# Fitting a nanobody to a DUF4426 domain

The surface this nanobody covers on its target, a DUF4426 domain-containing protein, spans a stretch of beta sheet and the helical turns and loops beside it. Aromatic and aliphatic side chains lie there among polar and charged ones.

Target sequence: MVAGFLTTAARAEQMVRYGDYQIHYIAFPSTFLQPEVAKALNIRRSKGIGVINVSVRKERPDGTTEPVSALVKGTATNQVEQQRVLDFQRVEERGGAYSLAQFLFTEGDPLRMDLEVWAEPGGRPFTVTFSTSLYPE

Starting nanobody: EVQLQASGGGLVQPGGSLRLSCAASGITGTILIMSWYRQAPGKQREVVATILITGLALYQDSVEGRFTISRDMAKNTVYLQMNSLKPEDTAVYFCNAYVSGRGPVEYWGQGTQVTVSS

The two are predicted to dock like this:
């Protein structure tokens, strides 16, 4: 049962591409944030609360990227098919735009995240699906 | 094992600038969150700036607008650009990282001294 630590770590911070768009995402336990950082983000620190952070960037021809203010929606589904809607809130910092959601987890239990990302108003969403298992400590 | 190497401290006059670096080595997981802390003589260690792997950065109020945290993902290195330095920024600065995994996931680097005085 140790294999669970090794199999999902890279996926928690993965990036997926759709054309010129890069969708960066990470999920981690809320207890990894210092209390003052969690407070600044309006995140409740708890062993059973995780954080998902999404950042969308658009590639330029010169190889640099620029931030994109995107709308993110999604769900978290556990192994018994209980589904909860993720409530993403936008955070803007120093010209960057990010989406954050808090979610409930049980230590070690896999959650499937199904996200839709709108990088352009009126466009079709990009889909991002990944699984994560979190350990609060 | 993960090791964090902080560098870039020194003596600078008020209004000056310094750039701190924190290089991580021995990575077997993913660095999720990196932070700079500082500790002035007689004071508690406090978080100064934090950056998530997605690029989201947060700052202590007293350094907002003057300090910038950034990362180089290819080098597993985080930087703290400190501009408009004031005597009250004098402290030992420490880098900190949370790495994906089970068990102890937090790592600390050695401190680097920053002194701001005329």

Residues are numbered sequentially along each chain, not by an antibody scheme. Every structure and outcome here is a computed prediction, untested by experiment. Each round makes substitutions in the parent, the best design so far, and is judged against it.

## 1. What does glycine 55 to glutamine do?

Predicted binding is weaker. This CDR2 position keeps its backbone hydrogen bond to target Tyr98, but the new side chain adds no contact. Elsewhere, binder Leu58 reaches target Val37, while binder Glu64 loses its salt bridge to target Arg94.

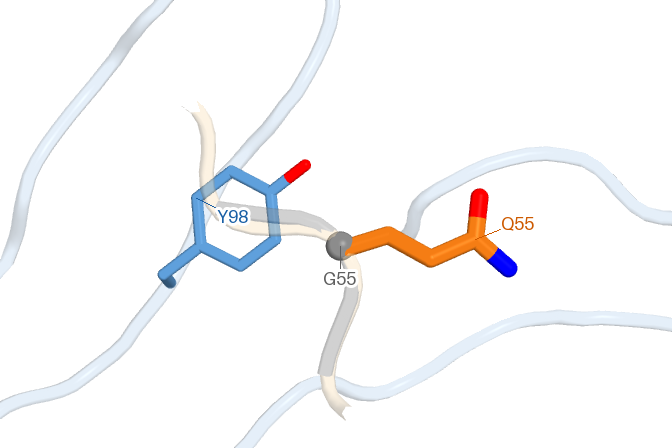
Glycine 55 (old residue, gray) to glutamine (new, orange), beside target Tyr98 (blue). Here and below, any dashes link polar atoms that lie close in one sampled model; the text counts only contacts that most of the models share.

## 2. What about leucine 56 to tryptophan with tyrosine 98 to glutamate?

The pair scores far below the parent. Leu56 in CDR2 normally rests against target Tyr98 and Leu100, and the binder's own Tyr98, in CDR3, against target Phe32. The variant has no reliable pose, so neither the bulk nor the charge can be singled out.

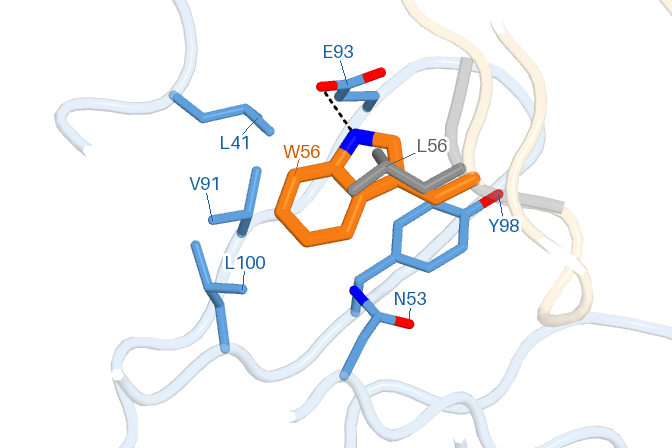
Leucine 56 to tryptophan, among target Leu41, Tyr98 and Leu100.

## 3. How does glycine 101 to methionine fare?

Predicted binding hardly changes. The CDR3 glycine only grazes target Tyr135, and methionine finds no lasting partner, so its extra hydrophobic surface appears to go unused. The parent stays.

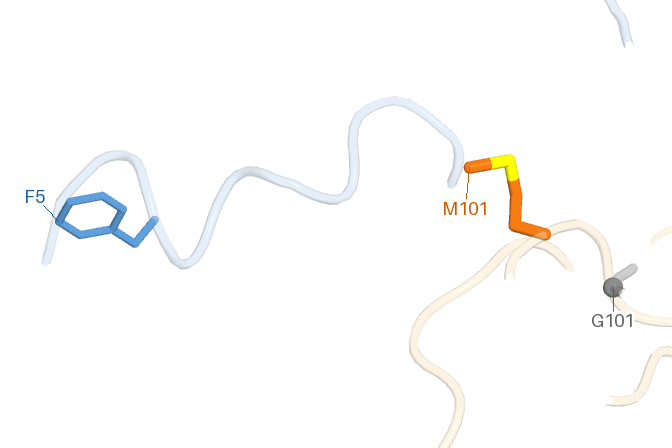
Glycine 101 to methionine, shown with target Phe5.

## 4. What follows from isoleucine 33 to serine, threonine 54 to serine and glutamate 106 to aspartate?

The modelled interaction gets weaker, and the nanobody docks differently. Ile33 in CDR1 gives up a hydrophobic cluster of target Phe28, Phe32 and Leu33, while binder Ser33 and Asp106 engage target Arg11. In CDR2, Ser54 keeps the hydrogen bond to target Asn53 but leaves target Tyr25 and Ile26. The new polar contacts apparently cannot repay the lost packing.

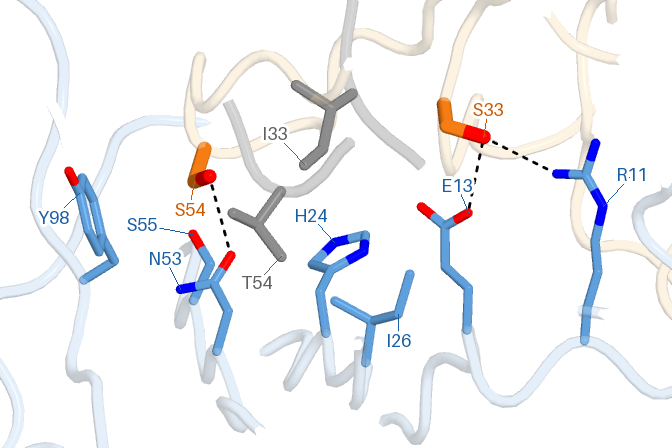
Threonine 54 and isoleucine 33 to serine, with target Arg11, Ile26 and Asn53.

## 5. And leucine 56 to aspartate with serine 100 to threonine?

Together they are predicted to destabilize the complex severely, leaving no trustworthy pose. Binder Ser100 in CDR3 has no steady contact to lose, whereas Leu56 sits against target Tyr98 and Leu100. Putting a charge there is the likelier problem, though the round cannot separate the two.

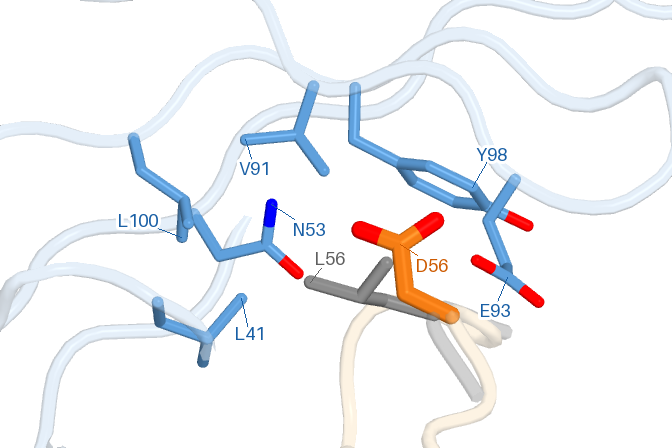
Leucine 56 to aspartate, overlaid on the parent's pose near target Leu41, Tyr98 and Leu100.

## 6. What happens with leucine 32 to alanine and glycine 103 to asparagine?

This design scores above the parent and replaces it. In CDR1, Leu32 touches target Ile26 and Phe32, while alanine touches Ile26 and Phe28. In CDR3, Gly103 brushes target Glu137, and asparagine holds no contact.

Binder Val47, Leu56 and Val105 also gain contacts with target Gln34, Leu41 and Glu137, respectively. The smaller alanine may let the nanobody settle closer, but neither substitution is tested alone.

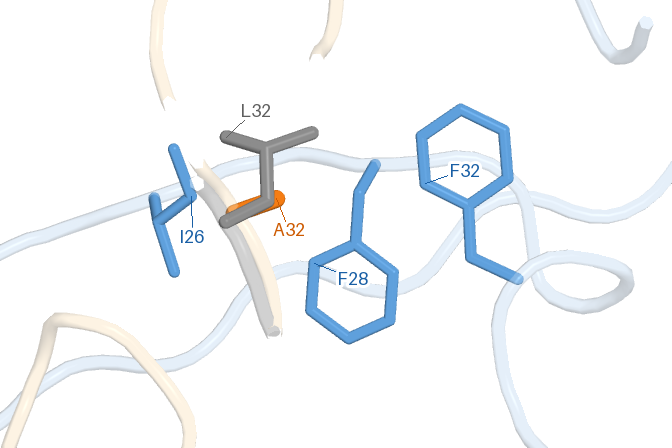
Leucine 32 to alanine, with target Ile26, Phe28 and Phe32.

## 7. What does valine 105 to glutamine do?

The variant scores about level with the parent, which stays. This CDR3 position loses its packing against target Phe32 and Glu137, but binder Ser100 and Pro104 pick up Phe32, perhaps compensating.

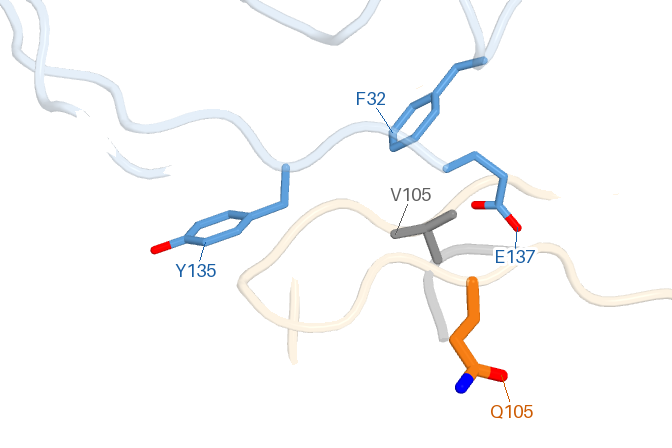
Valine 105 to glutamine, near target Phe32, Tyr135 and Glu137.

## 8. How does leucine 56 to threonine fare?

It is predicted to destabilize the complex. Leucine spans target Leu41, Glu93, Tyr98 and Leu100. Threonine keeps only Tyr98 and adds a hydrogen bond to target Asn53. The pose shifts and CDR1 loses packing too, suggesting that leucine's reach helps seat the whole binder.

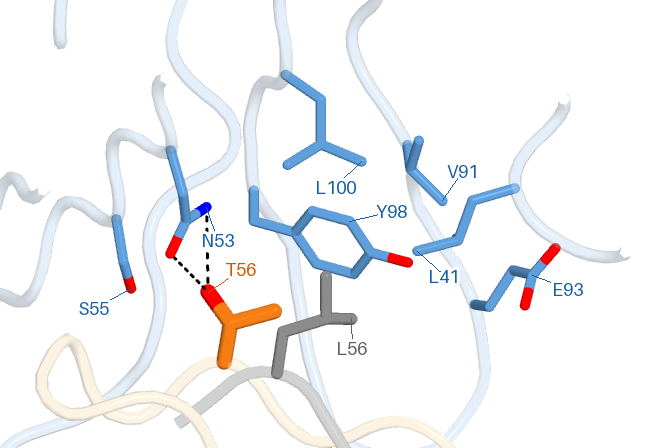
Leucine 56 to threonine, among target Leu41, Asn53, Tyr98 and Leu100.

## 9. What about leucine 56 to tryptophan with tyrosine 98 to leucine?

Predicted binding is much weaker. No dependable pose emerges to show what becomes of the contacts at Leu56, or of binder Tyr98's contact with target Phe32. Tryptophan is shared with round 2 and may be too large for the site, though both rounds also alter binder position 98.

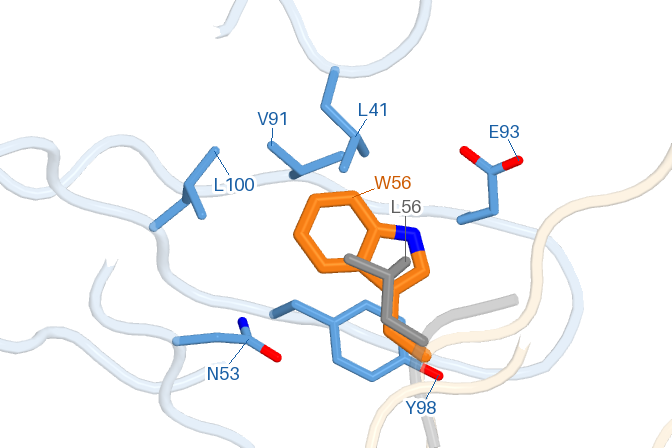
Leucine 56 to tryptophan, with target Leu41, Glu93, Tyr98 and Leu100.

## 10. What comes of isoleucine 33 to lysine?

The modelled interaction gets far weaker. The nanobody adopts another pose, with lysine against target Glu13 and away from Phe28, Phe32 and Leu33. That oily cluster probably offers a charged group nothing in return for shedding its water.

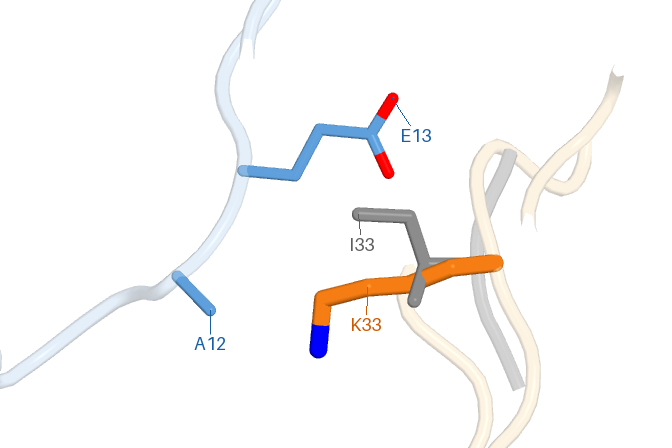
Isoleucine 33 to lysine near target Ala12 and Glu13, with the parent overlaid on the variant's pose.

## 11. And tyrosine 98 to arginine?

This substitution is predicted to stabilize the complex and is carried forward. Like tyrosine, arginine lies against target Phe32, but it also hydrogen bonds to that residue's backbone and forms a salt bridge with target Glu137. A long stem with a positive tip seems well suited to an aromatic ring beside an acid.

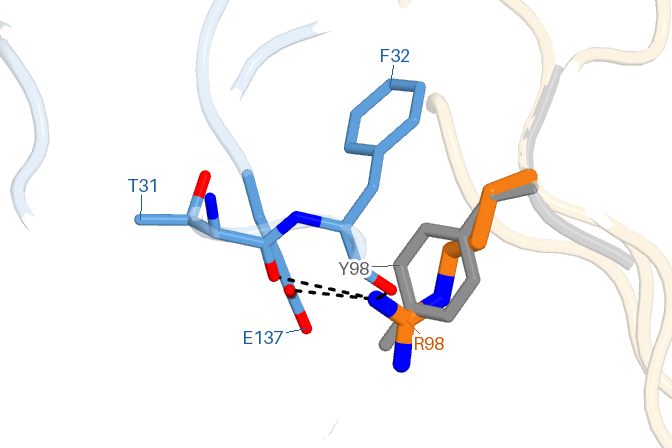
Binder tyrosine 98 to arginine, with target Thr31, Phe32 and Glu137.

## 12. What does threonine 50 to isoleucine do?

The variant scores below the parent. Both side chains touch target Val37 from CDR2, but isoleucine lacks the hydroxyl to hydrogen bond with target Gln34. Binder Leu56 and Leu58 also lose some packing, so lost polarity and added bulk may both matter.

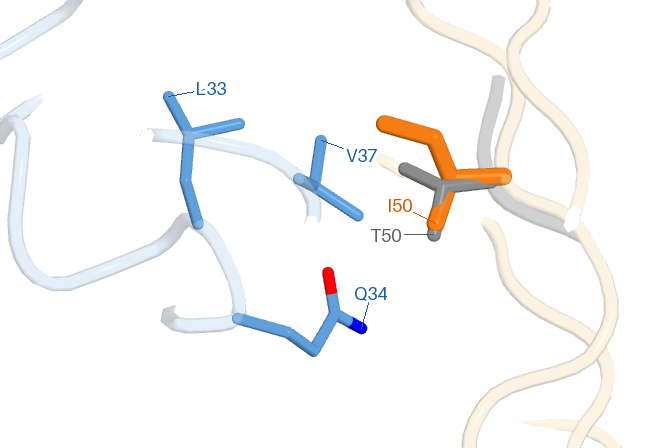
Threonine 50 to isoleucine, beside target Leu33, Gln34 and Val37.

## 13. How does threonine 54 to methionine fare?

The modelled interaction is essentially unchanged, and threonine stays. Methionine still covers target His24, Tyr25, Ile26, Asn53 and Ser55. It gives up the hydrogen bond to Asn53 but reaches target Tyr98, apparently an even trade.

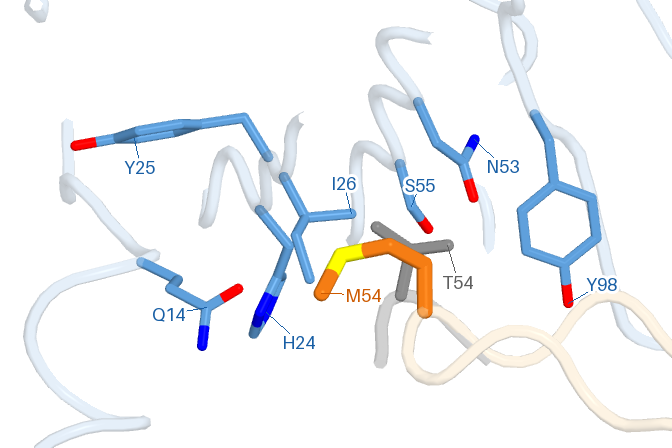
Threonine 54 to methionine, with target His24, Ile26, Asn53 and Tyr98.

## 14. What about isoleucine 33 to serine alone?

It scores far below the parent. The pose changes, and serine meets target Glu13 instead of Phe28, Phe32 and Leu33. A small polar residue thus behaves like the long charged one, pointing to a need for hydrophobic packing here.

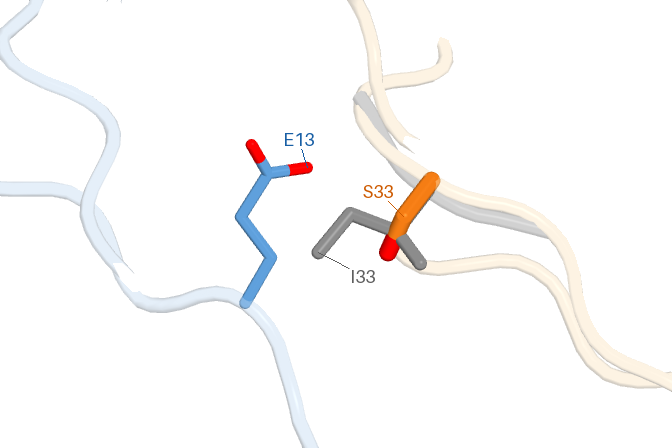
Isoleucine 33 to serine near target Glu13, with the parent overlaid on the variant's pose.

## 15. What follows from serine 100 to threonine, asparagine 103 to glycine and valine 105 to glutamine?

Predicted binding is stronger, and all three CDR3 substitutions pass into the new parent. Where Ser100 only skims the surface, threonine, with its extra methyl group, packs against target Phe28. Gln105 keeps valine's contact with target Phe32 and trades packing against Glu137 for a hydrogen bond to the backbone of target Tyr135. Binder position 103 has no stable contact either way.

Glutamine alone makes little difference in round 7, so any benefit from it may depend on its neighbors.

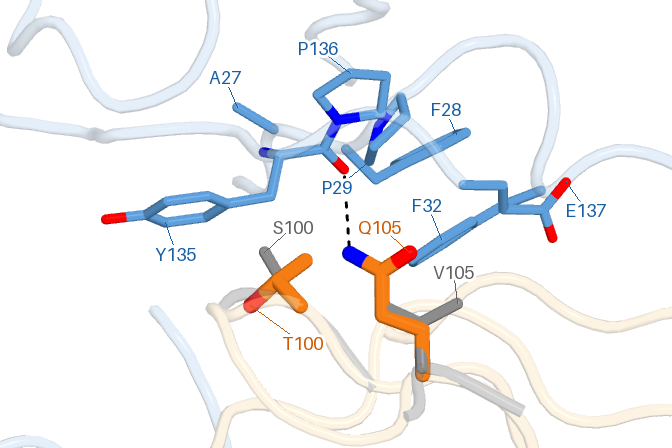
Valine 105 to glutamine and serine 100 to threonine, with target Phe28, Phe32 and Tyr135.

## 16. What happens with leucine 52 to glutamate, threonine 54 to leucine and arginine 98 to tyrosine?

The modelled interaction gets weaker. In CDR2, Glu52 keeps leucine's contacts with target Phe28 and Asn53 and adds a hydrogen bond to the latter, while Leu54 packs more widely but loses threonine's bond to it. Binder Tyr98 still touches target Phe32 but forfeits the salt bridge to Glu137. Round 11 makes that loss a plausible contributor, and placing an acid against Phe28 may also cost something.

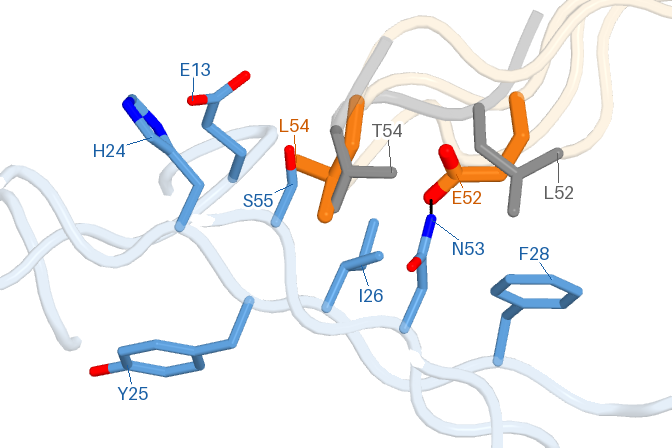
Threonine 54 to leucine and leucine 52 to glutamate, with target Ile26, Phe28 and Asn53.

## 17. What does isoleucine 53 to asparagine do?

Predicted binding stays about the same, and the parent is kept. This CDR2 position retains its contact with target Ile26 and drops the one with Glu13, which seems dispensable.

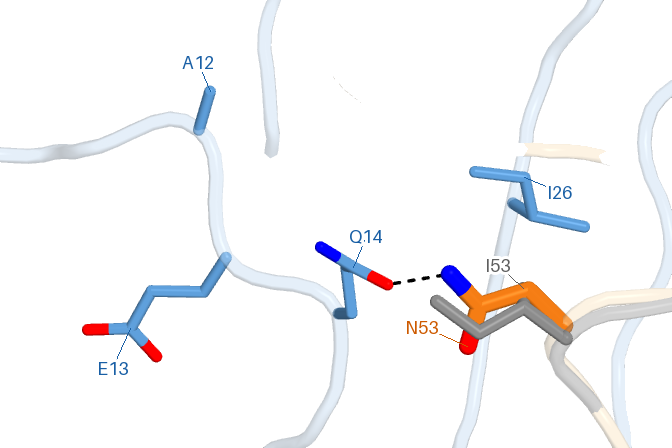
Binder isoleucine 53 to asparagine, near target Glu13 and Ile26.

## What this target wants from a binder

The best design comes from round 15 and scores far above the start, with a confidently predicted interface. It carries leucine 32 to alanine, tyrosine 98 to arginine, serine 100 to threonine and valine 105 to glutamine.

Final nanobody: EVQLQASGGGLVQPGGSLRLSCAASGITGTIAIMSWYRQAPGKQREVVATILITGLALYQDSVEGRFTISRDMAKNTVYLQMNSLKPEDTAVYFCNARVTGRGPQEYWGQGTQVTVSS

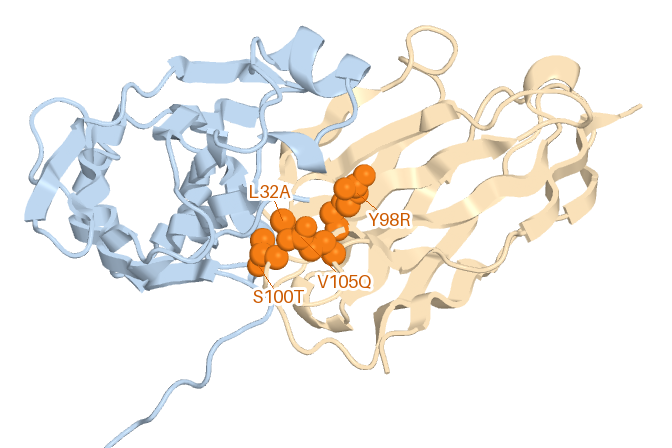
The final complex, with the target pale blue, the binder pale orange and side chains that differ from the start as orange spheres.

The predictions favor two medium-sized aliphatic anchors: binder Ile33 against target Phe28, Phe32 and Leu33, and binder Leu56 against target Leu41, Tyr98 and Leu100. Around them, they favor glycine at binder position 55, a hydroxyl at 50 to bond with target Gln34 and, less certainly, a small side chain at binder position 32.

In CDR3, the clearest predicted preference is for Arg98, which combines packing against target Phe32 with a salt bridge to Glu137. Binder Thr100 and Gln105 add packing and a backbone hydrogen bond, though they are supported only as part of a combination.

Binder positions 53, 54 and 101 tolerate the single substitutions tried. The predictions argue against polar or charged residues at either anchor, and probably against tryptophan at 56: the new hydrogen bonds seen when an anchor is replaced do not appear to make up for its packing.